# Fitting a nanobody to a DUF5666 protein

One arginine stands out on this target, a DUF5666 domain-containing protein from Burkholderiales. It projects from a strand, and the starting nanobody surrounds it with acidic, polar and aromatic side chains.

Target sequence: MKHPGPALILAISALVSSVAQAHDIEGVVDRIDSNARSFVIKSQTIYVDANTKYDDGMTRFEDIKVGDRLEVDVHEKSGRKVAHEIDRDD

Starting nanobody: QVQLVESGGGLVQAGGSLRLSCAASRSTFGYPVMGWYRQAPGKQRELVADILISGDADYADSVKGRFTIARDNAKNTAYLQMNSLKPEDTAVYYCNAFSPLLEDTDLWGQGTQVTVSS

The two are predicted to dock like this:
């Protein structure tokens, strides 16, 4: 399961410090990339993973559409934004 | 196993250019995002640029307008064109392949040194 490269690049220490900081990104979805499982709000790319929680009538990534106004609680993985929770910003 | 190998680093004068390459040993299928990170001595590693299979790219503010990321999916290779280099761009540059679905299993290269002299 664990690969030598990722564990060896303990820049995970840097990730620990970024995990201590909560981020909310609000705005309209400008783009969606189904292969990367990502969407863009305010020129910021946000990825979803298996732990991402969906709320306000959404249950999965495919429920997100261009033009949706969302509030996204993100954390960083190696400087990339990953959604912890996605809500509609009504 | 997919291995990432960086090349193209070196010593260059301020204002100069370098082009980094990151060759994957085989298809990076399952890793839809490739990116470049850098780490200077005594600093945290930072994301420099990402590129998706579609060609969509994203950049750190510190390099926008100077660096361009590109990918050649047929060659399983990502490139970082670095123009108008500054001494503060001096770092080890690492190639990365990322999938949001694969927790803690990013692929990393061993890194290539870029040194920008004034």
């Amino acid at each position: 399961m664990k690969h030598p490269g990722p564990a060896l690049i303990l820049a995970i220490s840097a990730l620990v410090s970024s995990v201590a900081q909560a981020h909310d990104i609000e705005g309209v979805v400008d783009r969606i990339d189904s292969n990367a499982r990502s969407f863009v709000i305010k020129s910021q790319t946000i990825y979803v993973d298996a732990n991402t929680k969906y709320d306000d009538g959404m249950t999965r990534f495919e429920d997100i559409k261009v033009g949706d106004r969302l509030e996204v609680d993100v954390h960083e993985k190696s400087g990339r934004k990953v959604a912890h929770e996605i809500d509609r910003d009504d | 196993q997919v291995q990432l190998v960086e090349s193209g680093g070196g010593l260059v004068q301020a204002g100069g250019s370098l082009r980094l390459s990151c060759a994957a040993s085989r298809s990076t299928f399952g890793y839809p995002v490739m990116g470049w990170y850098r780490q200077a001595p005594g600093k945290q590693r930072e994301l420099v640029a990402d590129i998706l299979i579609s060609g969509d790219a994203d950049y750190a503010d510190s390099v926008k307008g100077r660096f361009t990321i590109a990918r050649d999916n047929a060659k399983n290779t990502a490139y970082l064109q670095m123009n108008s280099l500054k001494p503060e761009d001096t770092a080890v540059y690492y190639c990365n392949a990322f999938s949001p679905l694969l927790e803690d299993t990013d692929l990393w290269g061993q890194g290539t040194q870029v040194t920008v002299s004034s």

All structures and outcomes here are computed predictions, and none has been checked at the bench. Numbering runs sequentially along each chain and follows no antibody scheme.

The arginine is the target's Arg80, met by binder residues Tyr37, Asp50, Asn96, Phe98 and Asp106. The nanobody also covers the target's Tyr47 and a stretch from Arg31 to Arg37. Each variant is built from the best design so far, the baseline, and compared with it.

## p.Leu101Gln

Is predicted binding stronger or weaker with p.Leu101Gln? Stronger. In the binder's CDR3 loop, leucine simply rests against target Arg37. Glutamine keeps that contact and adds hydrogen bonds to Arg37 and the backbone of target Val48, which binder Pro100 now touches too. An amide probably suits this polar spot better than a hydrocarbon. Gln101 joins the baseline.

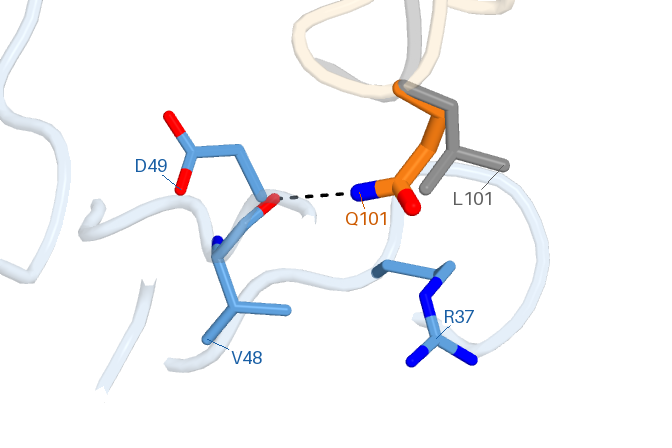
p.Leu101Gln, with the old side chain gray, the new one orange, and target Arg37, Val48 and Asp49 blue. Dashes in these pictures mark polar contacts in a single prediction; the discussion ignores those that don't recur across predictions.

## p.Asn96Tyr

Does p.Asn96Tyr improve modelled binding? No, it is a large regression. Asn96 in CDR3 hydrogen-bonds to target Arg80, and with tyrosine the nanobody cannot be placed reliably. The ring may be too bulky for the space beside the arginine.

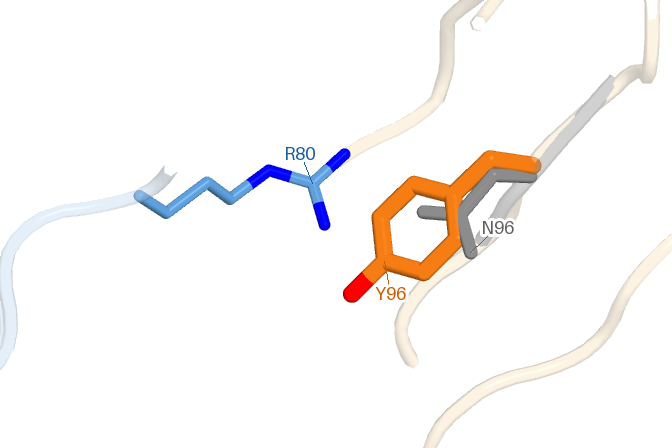
p.Asn96Tyr laid onto the earlier pose, beside target Arg80.

## p.Asp56Phe/p.Phe98Trp

A quick check on p.Asp56Phe/p.Phe98Trp: predicted gain, loss or wash? Gain. In CDR2, Asp56 forms a salt bridge with target Arg31 but sits near the like charge of target Asp33. Phenylalanine removes both interactions and lies against Arg31. At binder position 98, the larger tryptophan keeps contact with target Tyr47 and Arg80 and also reaches Val82.

Binder Pro100 loses target Val48, and binder Asp106 loses its bridge to Arg80. Broader packing and less repulsion may outweigh those losses, though this variant cannot apportion the credit. Both mutations are carried forward.

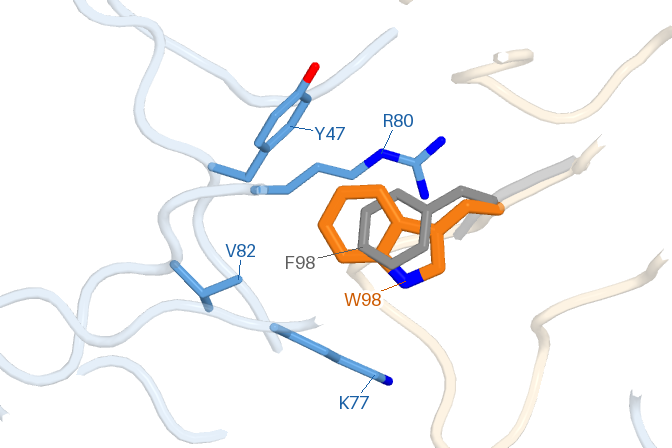
p.Phe98Trp with target Tyr47, Lys77, Arg80 and Val82, the old binder laid onto the new pose.

## p.Leu52Arg

Does p.Leu52Arg retain less predicted affinity than the baseline? Yes, far less. Leu52 in CDR2 nestles against target Asp33, Ala36 and Tyr47, while arginine yields no dependable complex. Despite the nearby aspartate, a long, charged side chain seems to fit poorly here.

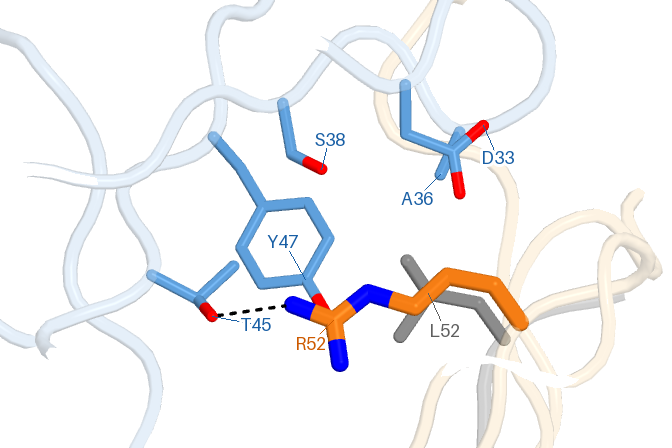
p.Leu52Arg among target Asp33, Ala36, Ser38, Thr45 and Tyr47.

## p.Asp50Ala/p.Phe56His

True or false: p.Asp50Ala/p.Phe56His weakens predicted binding. True. Alanine at CDR2 position 50 gives up the salt bridge to target Arg80 and makes no lasting contact. Binder Tyr37 also stops leaning on that arginine, although binder Asp106 bridges to it again. His56 touches target Arg31 as phenylalanine does. Losing Asp50 is a plausible cause, but the mutations are not separated, and neither is kept.

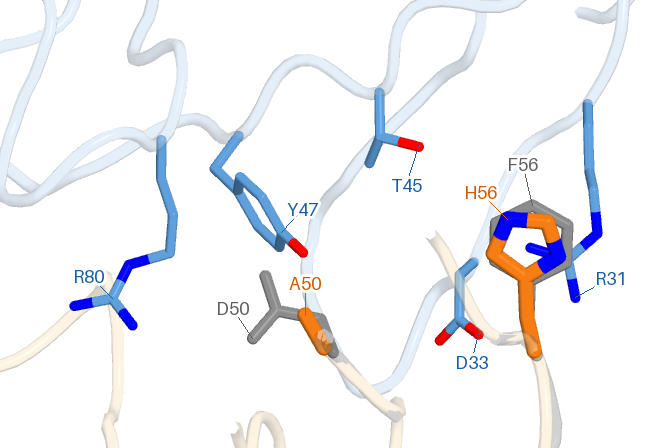
p.Asp50Ala/p.Phe56His with target Arg31, Asp33, Tyr47 and Arg80.

## p.Ile53Arg

Which word fits the computed binding of p.Ile53Arg, stronger or weaker? Stronger. Isoleucine in CDR2 sits against target Asn35, whereas arginine only grazes it, and binder Pro32 picks up contact with Asn35. These small shifts do not clearly explain the gain. Arg53 enters the baseline.

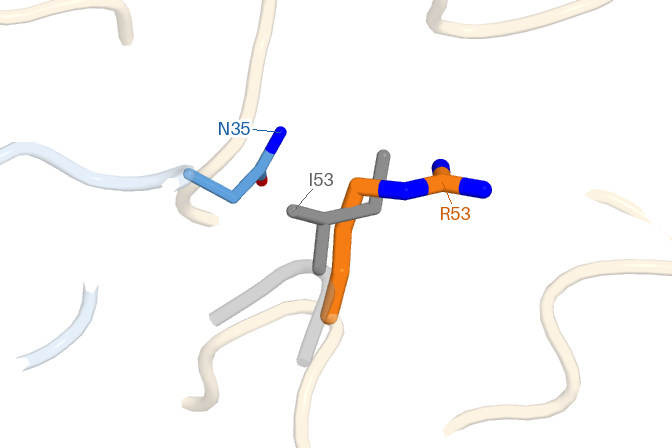
p.Ile53Arg beside target Asn35.

## p.Pro32Lys

Is p.Pro32Lys a predicted improvement? No, a steep regression. Pro32 in CDR1 fits against the target's loop residues Asn35 and Ala36, and lysine leaves the binding arrangement uncertain. Proline's compact ring and constrained backbone may both matter here.

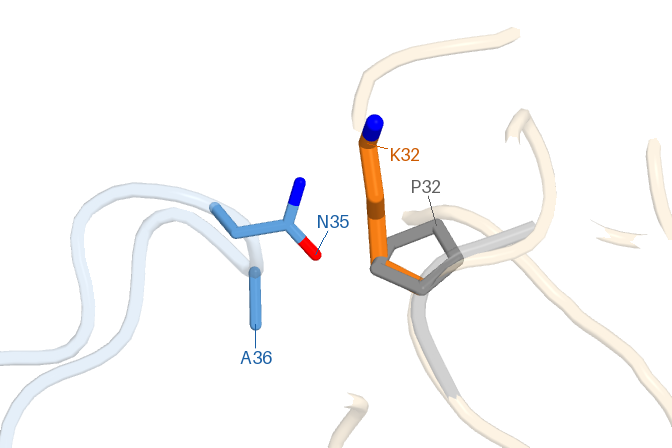
p.Pro32Lys laid onto the earlier pose, near target Asn35 and Ala36.

## p.Asp58His

Gain, loss or wash for p.Asp58His? A predicted loss. Asp58 in CDR2 hydrogen-bonds to target Thr45. Histidine also makes that bond and adds packing against the threonine, so the contacts do not account for the decline. Asp58 stays.

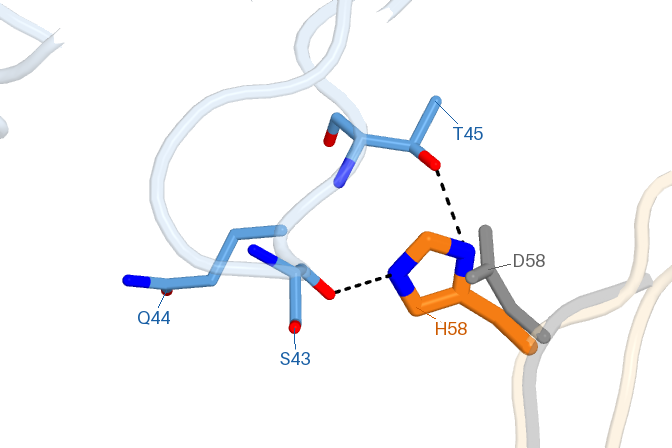
p.Asp58His beside target Ser43, Gln44 and Thr45.

## p.Leu52Ile

Is p.Leu52Ile expected to hold less affinity than the baseline? Yes, less. Isoleucine still meets target Asp33 and Ala36 but misses Tyr47, and added packing between binder Asp50 and target Arg80 does not compensate. Isoleucine is hydrophobic like leucine but branches closer to the backbone, which suggests that shape matters at this position.

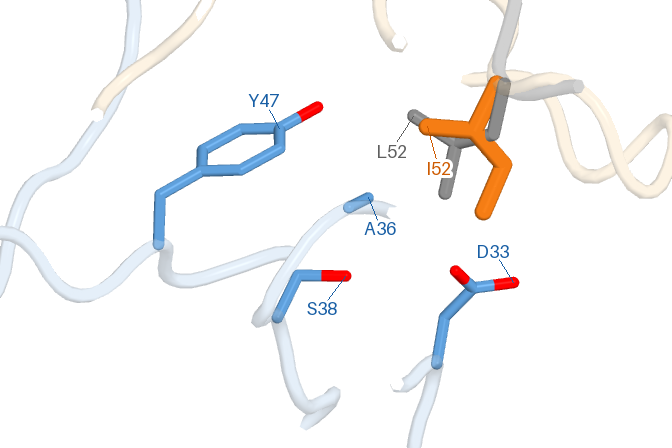
p.Leu52Ile with target Asp33, Ala36, Ser38 and Tyr47.

## p.Asp50Glu/p.Phe56Ile

True or false: p.Asp50Glu/p.Phe56Ile makes a weaker binder in the model. True, much weaker. In the baseline, Asp50 pairs with target Arg80, and Phe56 covers target Arg31 and Val40. The variant has no trustworthy placement. Glutamate keeps the charge but adds length, and isoleucine lacks the flat ring, so either could be responsible.

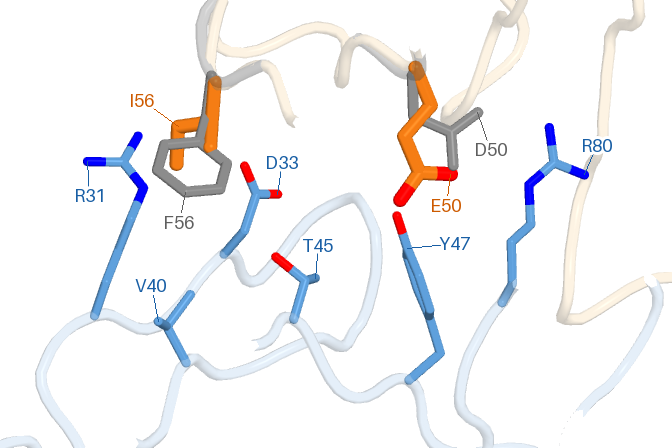
p.Asp50Glu/p.Phe56Ile laid onto the earlier pose, with target Arg31, Val40, Tyr47 and Arg80.

## p.Trp98Phe

Stronger or weaker: what is predicted for p.Trp98Phe? Weaker. The restored phenylalanine keeps target Tyr47 and Arg80 but trades Val82 for Lys77. Binder Asp50 gains packing against Arg80, and binder Asp106 recovers its salt bridge, yet the design still slips. This reversal isolates position 98 and supports keeping tryptophan, perhaps because its larger ring reaches Val82.

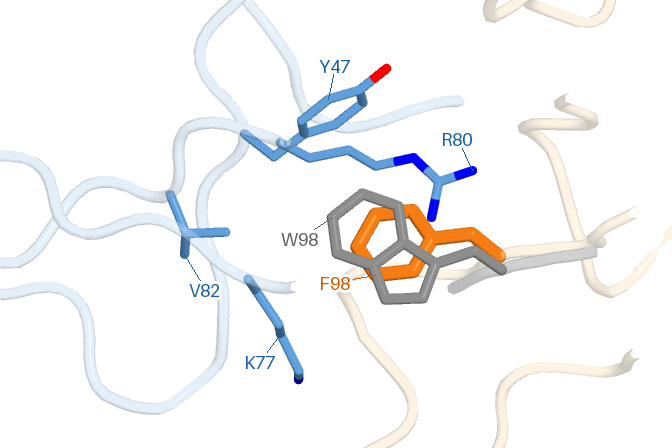
p.Trp98Phe among target Tyr47, Lys77, Arg80 and Val82.

## p.Leu52Asn

Does p.Leu52Asn improve computed binding? No, it sets it far back. Asparagine hydrogen-bonds to target Asp33 but gives up leucine's packing against Asp33, Ala36 and Tyr47. Elsewhere, binder Glu103 gains a salt bridge to target Lys77 while approaching the like charge of target Asp49. Together with the arginine and isoleucine variants, this suggests that position 52 needs a close nonpolar fit.

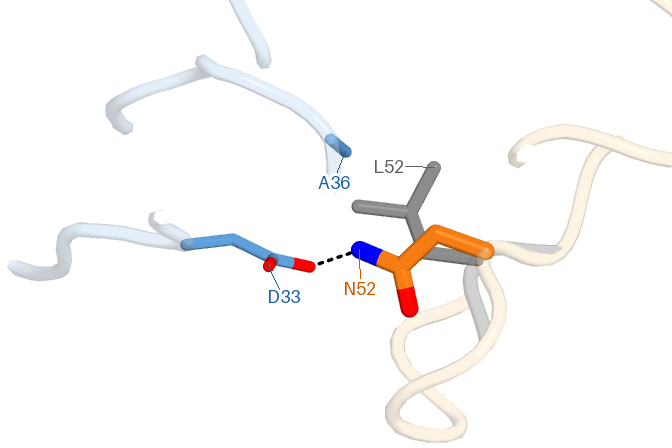
p.Leu52Asn with target Asp33 and Ala36, the old binder laid onto the new pose.

## p.Gly35Tyr

Does p.Gly35Tyr come out as a gain, a loss or a wash? A large predicted loss. Gly35 in CDR1 just brushes target Arg80, and with tyrosine no convincing complex emerges. Glycine has no side chain, so its value may lie in the room it leaves.

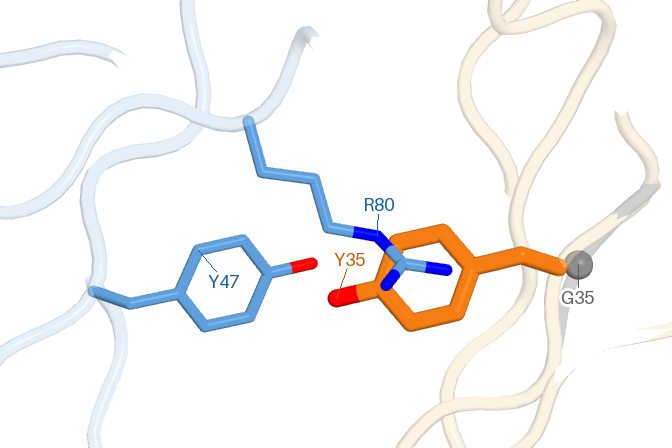
p.Gly35Tyr laid onto the earlier pose, near target Tyr47 and Arg80.

## p.Asn96Asp/p.Trp98Ile

Does p.Asn96Asp/p.Trp98Ile keep less modelled affinity than the baseline? Yes, much less. Binder Asn96 and Trp98 both engage target Arg80, with the tryptophan also spanning Tyr47 and Val82. After the swap, the nanobody's position is unresolved. An acid beside an arginine looks attractive, but altered hydrogen bonding, the missing aromatic ring, or both may spoil the fit.

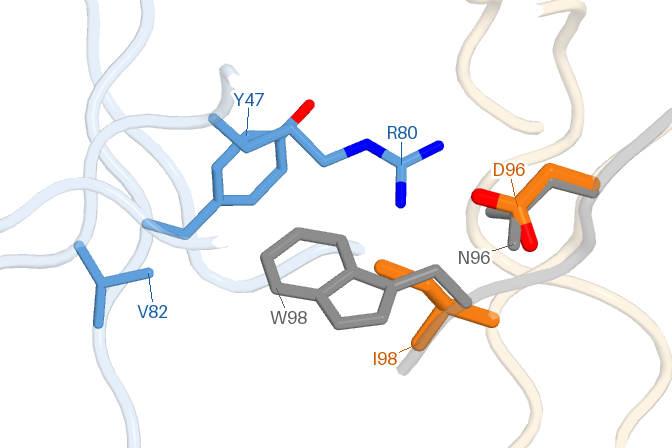
p.Asn96Asp/p.Trp98Ile laid onto the earlier pose, with target Tyr47, Arg80 and Val82.

## p.Arg53Gly/p.Phe56Leu

True or false: p.Arg53Gly/p.Phe56Leu lowers predicted affinity. True. Glycine loses arginine's light touch on target Asn35, while leucine keeps target Arg31 but no longer meets Val40. A more flexible CDR2 or reduced packing could each contribute. The baseline is unchanged.

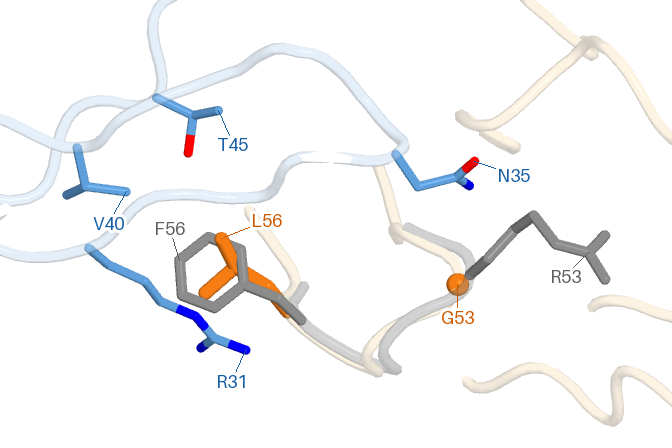
p.Arg53Gly/p.Phe56Leu with target Arg31, Asn35, Val40 and Thr45.

## p.Pro32Val

Is binding expected to be stronger or weaker with p.Pro32Val? Far weaker. Proline's fit against target Asn35 and Ala36 gives way to a complex that cannot be modelled with confidence. Since small, nonpolar valine fares badly just as lysine does, proline's particular geometry is probably what counts.

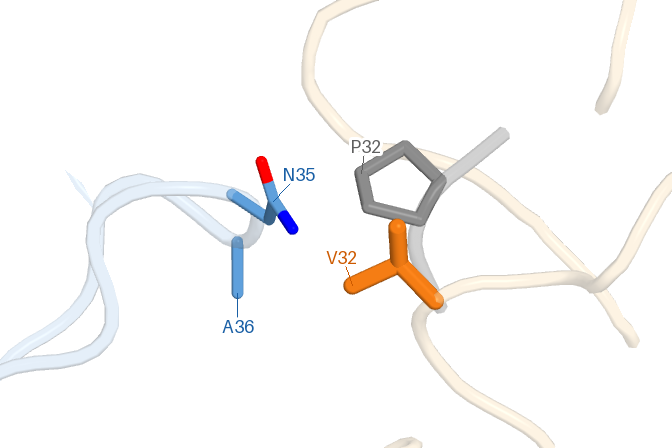
p.Pro32Val beside target Asn35 and Ala36.

## What this target wants from a binder

The best design carries p.Ile53Arg/p.Asp56Phe/p.Phe98Trp/p.Leu101Gln. It is predicted to bind far better than the starting nanobody, and its interface is modelled with confidence.

Final sequence: QVQLVESGGGLVQAGGSLRLSCAASRSTFGYPVMGWYRQAPGKQRELVADILRSGFADYADSVKGRFTIARDNAKNTAYLQMNSLKPEDTAVYYCNAWSPQLEDTDLWGQGTQVTVSS

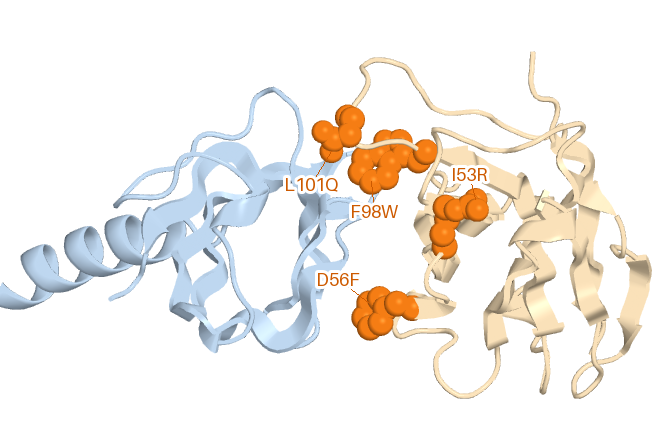
The final complex, with the target pale blue, the binder pale orange and side chains that differ from the start as orange spheres.

The predictions favor a binder that encloses target Arg80, using a short acid at position 50, hydrogen bonds from Tyr37 and Asn96, and a broad aromatic at 98 that also covers target Tyr47 and Val82. They favor leucine at 52, against target Asp33, Ala36 and Tyr47, and proline at 32, against the target's Asn35 loop.

Around that core, they prefer glutamine at 101, within reach of target Arg37 and the Val48 backbone. Binder Arg53 and Asp58 are also preferred, for reasons the contacts leave unclear. Binder Phe56 lies against target Arg31 and Val40, though its contribution is never tested alone.

The predictions argue against bulky rings at binder positions 35 and 96, against replacing Pro32, and against polar, charged or differently branched side chains at 52. Both variants that alter Asp50 also fare worse, although each carries a second mutation.